Client: The target is a UPF0236 family transposase-like protein from Eubacteriales, and the sequence used is: MMKTMIAENGVTFKELEKNIFAWICQIGQNFTKEFLERYDQMLMKQRDKSYYRHKGLRQTTIKTVYGEVTYLRAVYEATNEDGTKRFVYLLDEMLELDNVGLISTNMAELLVSGITEMSYRECAAKVSQMTGQTI
The binder is a nanobody, which is the first parent sequence: QVQLVESGGGLVQAGGSLRLSCAASGSYFSYLWSGWYRQAPGKQRELVATIYLRNRTHYADSVKGRFTISRDNAKNTVYLQMNSLKPEDTAVYYCRHVVPSFLEPLEYWGQGTQVTVSS

Co-folded model of the target and the binder:
Amino acid sequence: MMKTMIAENGVTFKELEKNIFAWICQIGQNFTKEFLERYDQMLMKQRDKSYYRHKGLRQTTIKTVYGEVTYLRAVYEATNEDGTKRFVYLLDEMLELDNVGLISTNMAELLVSGITEMSYRECAAKVSQMTGQTI
Amino acid sequence: QVQLVESGGGLVQAGGSLRLSCAASGSYFSYLWSGWYRQAPGKQRELVATIYLRNRTHYADSVKGRFTISRDNAKNTVYLQMNSLKPEDTAVYYCRHVVPSFLEPLEYWGQGTQVTVSS
């Protein structure tokens, strides 16, 4: 089986590697979406409900080294001490806590640590090829 | 594993001040939010003050203007400055931290510190 695929005109392994790379990136995107949405549900449960009033779900997209991830997370209304209101996304604030200065934040490392070490080199090569950026 | 160590409680006369501290031991962690709760005998535990991301704060109405919550991230320590204390403030004060972790945010509580305000 593997010999047959590799033997066809010598192009098979290059195509196989490219397909595996794309598949791993898709797994990373799917895992990240599920992780963020589930983490957001846990934040919703642990929040001070008298302070953060749930106002529904809103979609957003983040860029990762393995592709774009679109996910839903909750928006909340909070009332300031002066009586004015503001809207906040608890998940987005959590991500920004560790996002100053890029992927070096602890939360970003937690999100992708199981996948990023293996797929980072492969995804970084594809991103650099497609965008001209060095990661 | 995070351990919370509360200090600064004690006996004080009405009108006095105390400063509670809650130090997190172990490796450095980013905090999602931290707060102080209190429980008087025979009553439910109630929120006193919380400090959220970006140093946003929230206070129970009964303590607004008298209590101030603050955070020192370098020391992994959260403070509650309690001024103009009243006998009604007598309670066991508990520190709470919510900390990001892989898979889910984790909640930690201290063992409590007694604050007693005499008339």
Where does it sit on the target?

Consultant: Its three CDR loops cover a mixed surface. Target helices offer a greasy patch (F35, Y39, M42, L43, L90, M94) and, nearby, the acids E93, E96 and D98. A target loop adds D48, S50, Y51 and Y52, and a strand adds the basic R86. Residues are numbered sequentially along each chain. Structures and outcomes alike are computed predictions; no assay stands behind them.

Client: Trial 1 is S30K/Y31F, in CDR1. Binder S30 has no steady target contact, and Y31 only grazes target L97. Does S30K/Y31F reduce the binder's predicted affinity for the target?

Consultant: No, the predictions leave it about as it is, so the parent sequence stays. K30 lies only loosely near target E96, and F31 holds nothing steadily. Both positions are probably too marginal to matter much here.

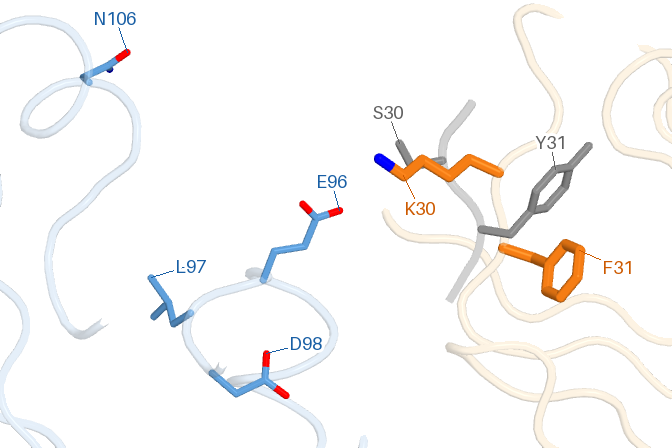
Close-up of binder mutations S30K and Y31F, old side chains gray and new ones orange, near target residues E96, L97, D98 and N106 in blue. The close-ups each come from a single predicted structure, whose polar contacts are dashed; the text follows the consensus of the predictions, so the two can differ.

Client: Trial 2 is R54V/Y59T, in and beside CDR2. Binder R54 forms a salt bridge with target E96, and Y59 lightly touches target E81. Can I order R54V/Y59T without worrying about losing binding?

Consultant: No, predicted binding drops by a large margin, and the parent sequence is kept. Neither new residue settles into a reliable modelled position. Valine has no charge to pair with an acid, which may explain part of the loss, but the two mutations can't be separated.

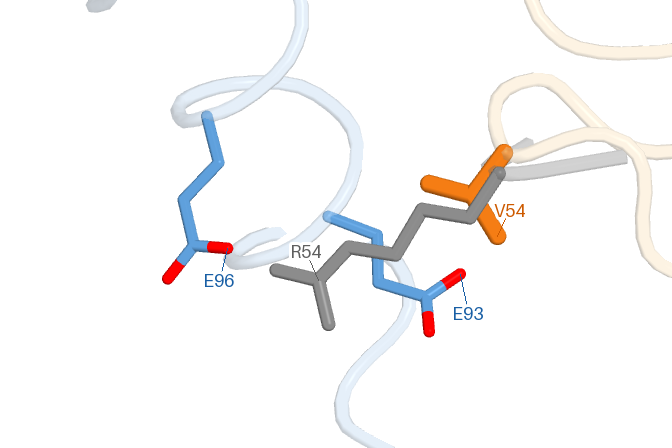
Close-up of binder mutation R54V, laid onto the earlier design's pose, near target residues E93 and E96.

Client: Trial 3 is Y52I/L53N, in CDR2. Binder Y52 hydrogen-bonds to target D48 and packs against target Y51 and Y52, while binder L53 packs against target E93 and L97. Does Y52I/L53N reduce the binder's affinity for the target?

Consultant: Yes, predicted affinity seems to decrease, so the parent sequence stands. The model places neither new side chain with confidence. Isoleucine has neither a ring nor a hydroxyl, so it probably can't replace what tyrosine does beside D48; the share owed to L53N is unknown.

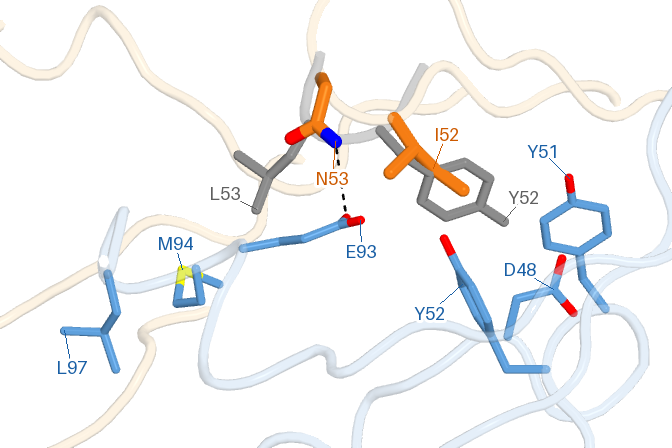
Close-up of binder mutations Y52I and L53N near target residues D48, Y51, Y52, E93, M94 and L97.

Client: Trial 4 is S30G/P105L. Binder S30 still has no steady contact. P105, in CDR3, packs against target Y39, M42, L43 and Q46, and its backbone hydrogen-bonds to Q46. Is S30G/P105L tolerated without loss of affinity?

Consultant: Yes, tolerated, with predicted affinity about unchanged; the parent sequence remains. L105 keeps target M42 and L43 but gives up Y39 and Q46, while the backbone of binder L103 gains a hydrogen bond to target Y39. Leucine is greasy too, which likely helps it hold the patch.

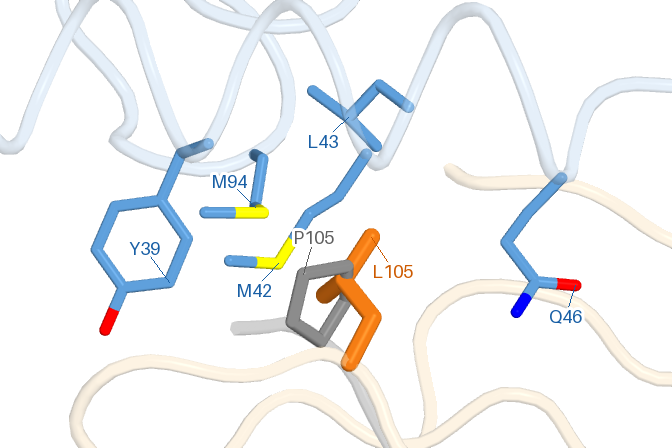
Close-up of binder mutation P105L near target residues Y39, M42, L43, Q46 and M94.

Client: Trial 5 is W33T/L53H. Binder W33, in CDR1, packs against target L43, Q46, R47 and L90; binder L53 covers target E93 and L97. Does W33T/L53H reduce the binder's affinity for the target?

Consultant: Yes, the predictions say it reduces it, and the parent sequence holds its place. Neither replacement has a dependable modelled pose. Threonine is much smaller than tryptophan and has no ring, so it likely leaves surface uncovered, though L53H may share the blame.

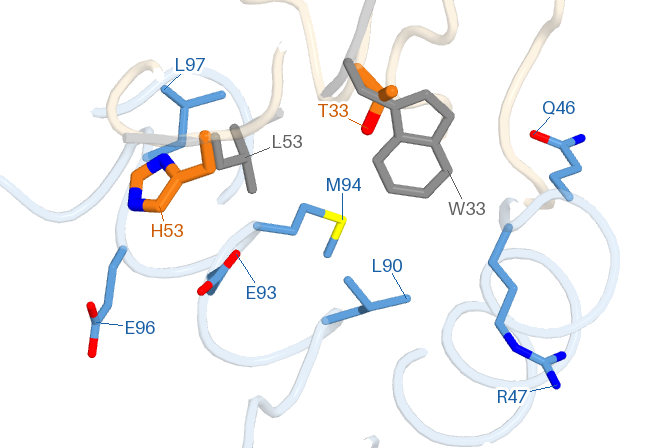
Close-up of binder mutations W33T and L53H, laid onto the earlier design's pose, near target residues Q46, R47, L90, E93, M94, E96 and L97.

Client: Trial 6 is R56W/E104V. Binder R56, in CDR2, pairs with target E93 but also lies against target R86, a like charge. Binder E104, in CDR3, packs against target M42. Can I order R56W/E104V without worrying about losing binding?

Consultant: No, predicted binding likely drops, so the parent sequence carries on. The contacts of both new residues are uncertain. Tryptophan can't form a salt bridge with E93, a plausible cost, but E104V was never tried alone.

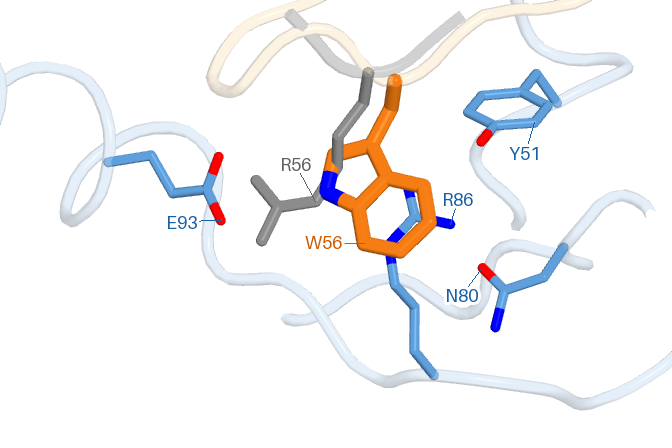
Close-up of binder mutation R56W near target residues Y51, N80, R86 and E93.

Client: Trial 7 is S30N/Y52I/P105W. Binder S30 has no steady contact, Y52 engages target D48, Y51 and Y52, and P105 packs on target Y39, M42, L43 and Q46. Does S30N/Y52I/P105W reduce the binder's affinity for the target?

Consultant: Yes, predicted affinity seems to decrease sharply, and the parent sequence stays. None of the three new residues is placed reliably. Y52I again removes a ring and a hydroxyl, a likely contributor, but the bulk of W105 could matter as well.

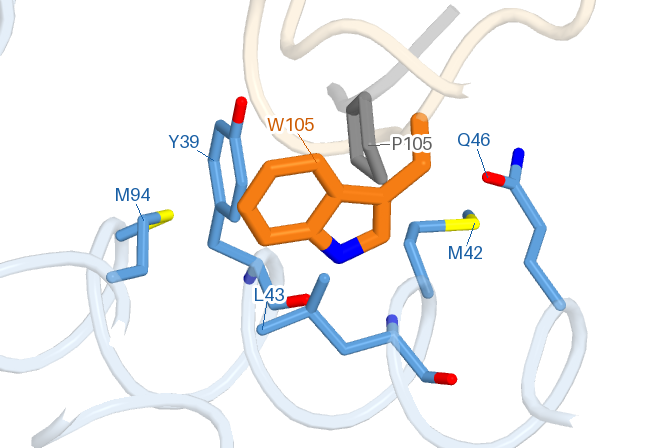
Close-up of binder mutation P105W, laid onto the earlier design's pose, near target residues Y39, M42, L43, Q46 and M94.

Client: Trial 8 is Y31L/L53Y. Binder Y31 just brushes target L97, and L53 packs against target E93 and L97. Is Y31L/L53Y tolerated without loss of affinity?

Consultant: Yes, tolerated, with predicted affinity roughly unchanged, so the parent sequence is not replaced. L31 has no steady contact. Y53 keeps target E93 and L97 and adds a hydrogen bond to target E96. Tyrosine is large enough to cover the same ground, though the extra bond brings no visible gain.

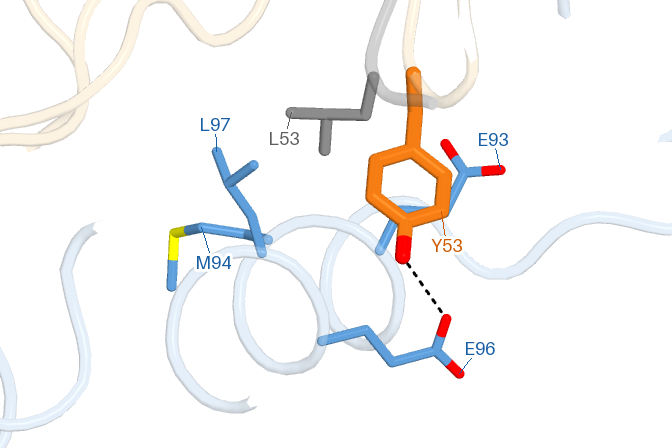
Close-up of binder mutation L53Y near target residues E93, M94, E96 and L97.

Client: Trial 9 is Y52M/H58V. Binder Y52 holds target D48, Y51 and Y52, and binder H58, at the end of CDR2, packs against target Y51. Does Y52M/H58V reduce the binder's affinity for the target?

Consultant: Yes, it is predicted to reduce it, and the parent sequence is retained. Neither new side chain has a trustworthy position. Both mutations swap a polar ring for a plain greasy chain, probably a poor match for a loop containing D48.

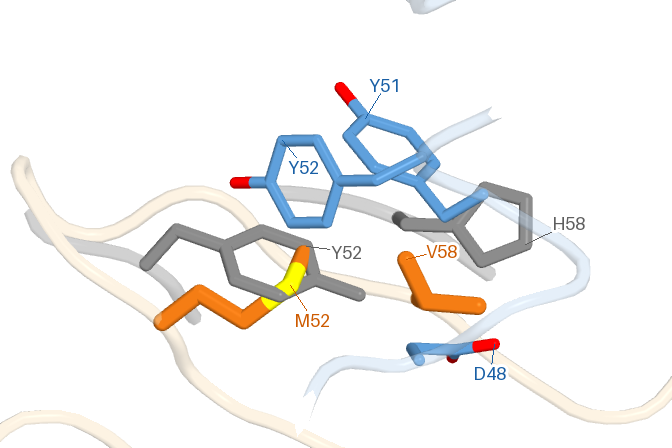
Close-up of binder mutations Y52M and H58V near target residues D48, Y51 and Y52.

Client: Trial 10 is H58R/P100V. Binder H58 packs against target Y51, and P100, in CDR3, lightly touches target Y39. Can I order H58R/P100V without worrying about losing binding?

Consultant: Yes, predicted binding should improve by a large margin, and H58R/P100V becomes the parent sequence. R58 forms a salt bridge with target D48 and a hydrogen bond to target S50; V100 packs on target M94. Opposite charges meeting at D48 likely help, but V100 may contribute too. One loss is binder R96's hydrogen bond to the backbone of target Q46.

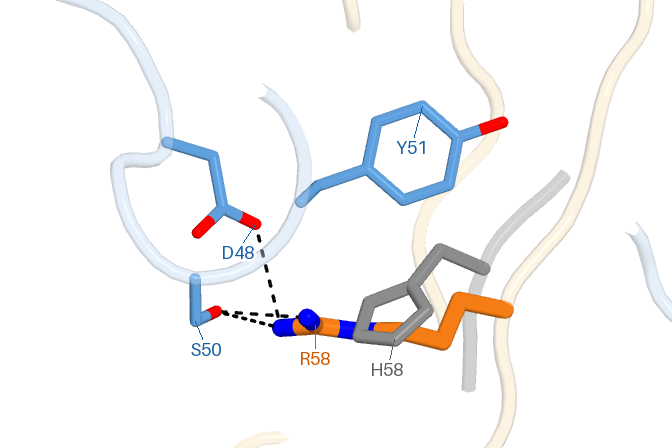
Close-up of binder mutation H58R near target residues D48, S50 and Y51.

Client: Trial 11, on that new parent, is R56I/P105I. Binder R56 pairs with target E93 and lies against R86; P105 packs on target Y39, M42, L43 and Q46, with a backbone hydrogen bond to Q46. Does R56I/P105I reduce the binder's affinity for the target?

Consultant: Yes, predicted affinity seems to decrease, so the parent sequence keeps H58R/P100V alone. I56 packs on target Y51 instead, and I105 keeps all but Y39 while losing the backbone bond. The uncharged I56 can't pair with E93, a likely part of the cost.

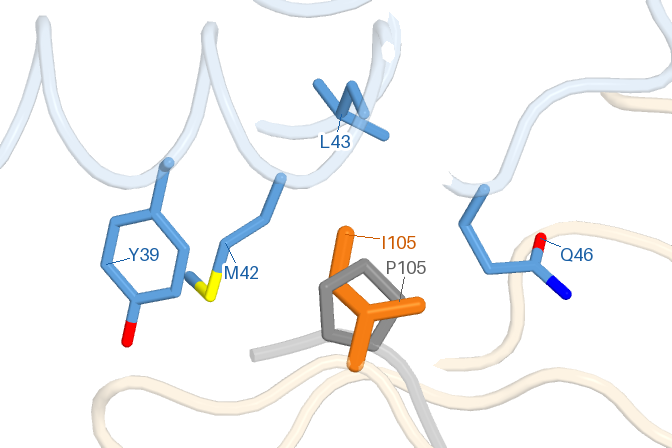
Close-up of binder mutation P105I near target residues Y39, M42, L43 and Q46.

Client: Trial 12 is W33Y/P105T. In this parent, binder W33 packs against target R47, Y52 and L90, and P105 has the contacts just described. Is W33Y/P105T tolerated without loss of affinity?

Consultant: Yes, and predicted affinity even improves; W33Y/P105T joins the parent sequence. Y33 packs on target R47 and D48, while T105 keeps only Q46. Tyrosine retains a ring and adds a hydroxyl, which may suit this polar edge. Several CDR3 contacts disappear, so the contacts don't fully explain the gain.

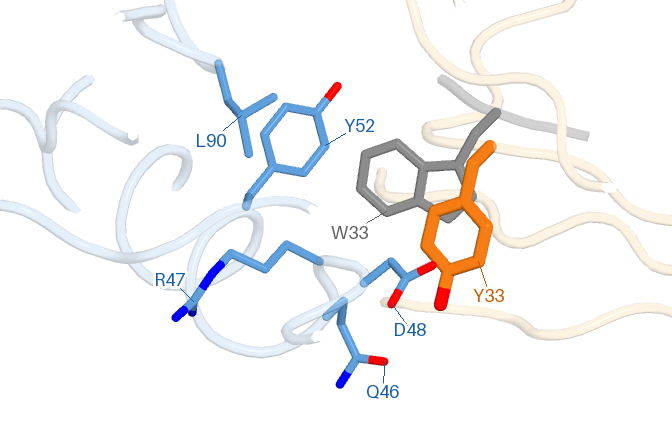
Close-up of binder mutation W33Y near target residues Q46, R47, D48, Y52 and L90.

Client: Trial 13 is Y52M/R54E/V100A. Binder Y52 bonds to target D48; R54 now pairs with target D98 and hydrogen-bonds to the backbone of E93; V100 packs on target Y39, M42, L43 and Q46. Does Y52M/R54E/V100A reduce the binder's affinity for the target?

Consultant: Yes, it is predicted to reduce it greatly, and the parent sequence is unchanged. No new residue is modelled with confidence. R54E puts a negative charge where the target is already acidic, a probable source of repulsion, but the three effects are entangled.

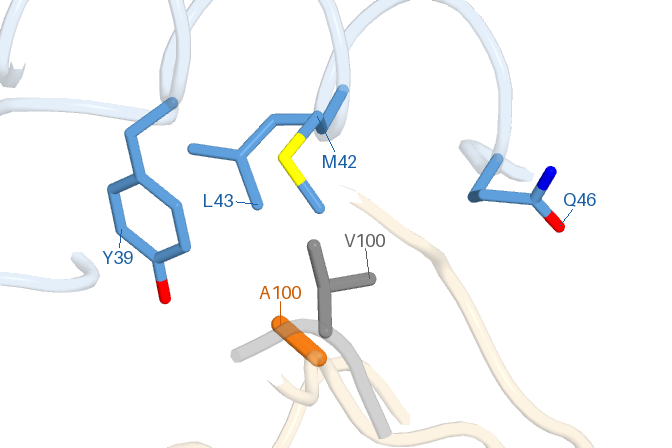
Close-up of binder mutation V100A, laid onto the earlier design's pose, near target residues Y39, M42, L43 and Q46.

Client: Trial 14 is Y31P/R56H/E107D. Binder Y31 grazes target M94. R56 hydrogen-bonds to target N80 and packs against the like-charged R86. E107 has no steady contact. Can I order Y31P/R56H/E107D without worrying about losing binding?

Consultant: Yes, predicted binding should improve, and all three mutations enter the parent sequence. H56 packs on target R86 and hydrogen-bonds to it; P31 and D107 touch nothing steadily. Histidine is usually neutral, so it probably sits more easily beside R86 than arginine does, though the other two mutations can't be ruled out.

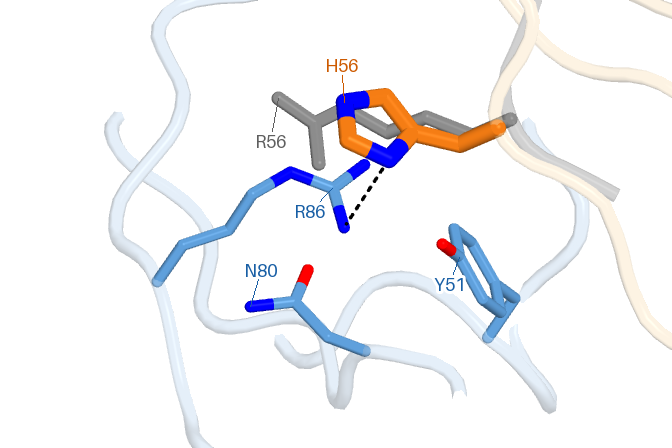
Close-up of binder mutation R56H near target residues Y51, N80 and R86.

Client: Trial 15 is Y52E/F102P. Binder Y52 bonds to target D48 and packs on D48, Y51 and Y52. F102, in CDR3, packs on target F35, Y39 and L95, with a backbone hydrogen bond to R38. Does Y52E/F102P reduce the binder's affinity for the target?

Consultant: Yes, predicted affinity seems to decrease by a large margin, and the parent sequence stays. E52 ends up close to target D48, where two negative charges likely repel. P102 still packs on F35, R38 and Y39 but loses L95 and the backbone bond, so it may add to the damage.

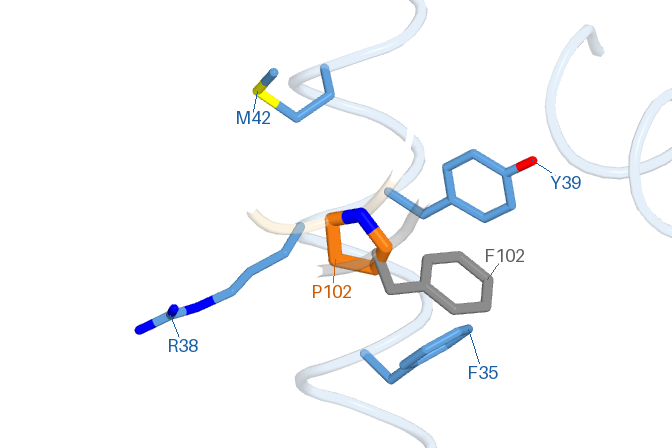
Close-up of binder mutation F102P, with the old binder laid onto the new pose, near target residues F35, R38, Y39 and M42.

Client: Trial 16 is H56R/R58K/T105P. Binder H56 bonds to target R86; R58 pairs with target D48 and also holds S50 and Y51; T105 packs on target Q46. Is H56R/R58K/T105P tolerated without loss of affinity?

Consultant: No, predicted affinity is largely lost, and the parent sequence stands. K58 keeps D48 and a bond to S50 but drops Y51. R56 turns to D48 and Y51, P105 still packs on Q46, and binder Y33 and Y52 lose their D48 contacts. Lysine hydrogen-bonds less extensively than arginine, a possible factor among three.

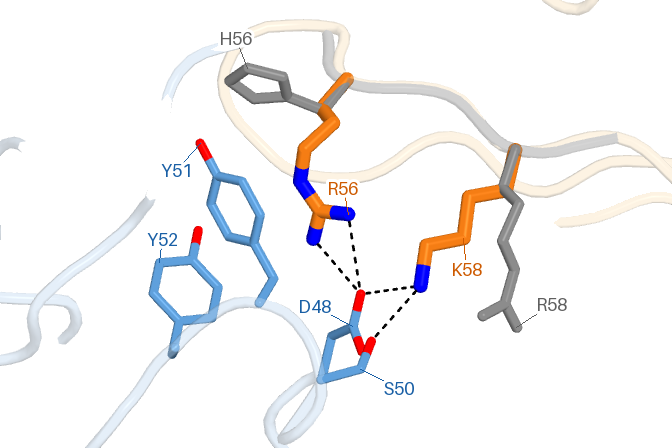
Close-up of binder mutations R58K and H56R, with the old binder laid onto the new pose, near target residues D48, S50, Y51 and Y52.

Client: Which sequence is best overall?

Consultant: The parent sequence set in trial 14, predicted to bind far better than the start. It carries Y31P/W33Y/R56H/H58R/P100V/P105T/E107D: QVQLVESGGGLVQAGGSLRLSCAASGSYFSPLYSGWYRQAPGKQRELVATIYLRNHTRYADSVKGRFTISRDNAKNTVYLQMNSLKPEDTAVYYCRHVVVSFLETLDYWGQGTQVTVSS

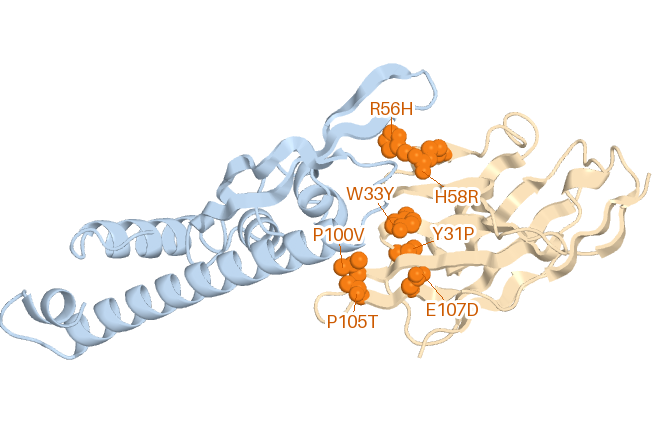
The whole final complex, target pale blue and binder pale orange, with the side chains that differ from the start as orange spheres.

Client: What does this target want from a binder?

Consultant: The predictions favor a polar, aromatic CDR2 against the target's D48 loop. Keep tyrosine at 52: isoleucine, methionine and glutamate all came with losses, though always alongside other mutations. Prefer arginine at 58, facing D48 and S50. Keep arginine at 54, near the acids E93, E96 and D98; valine and glutamate both accompanied large drops. At 56, beside target R86, histidine looks best so far, and tryptophan and isoleucine fared poorly.

Position 53 seems to need size: leucine and tyrosine hold up, while asparagine and histidine appear in losing pairs. Position 33 favors an aromatic, tyrosine over threonine. In CDR3, valine at 100 and phenylalanine at 102 cover the greasy patch around F35, Y39, M42 and L43. Position 105 is harder to read: threonine sits in the best design, leucine was neutral, and tryptophan came with a large loss. Positions 30 and 31 look mostly permissive.

Avoid negative charge near D48 or the E93 to D98 stretch, and avoid trimming the large side chains. Since every trial combined mutations, testing them singly would show which ones matter.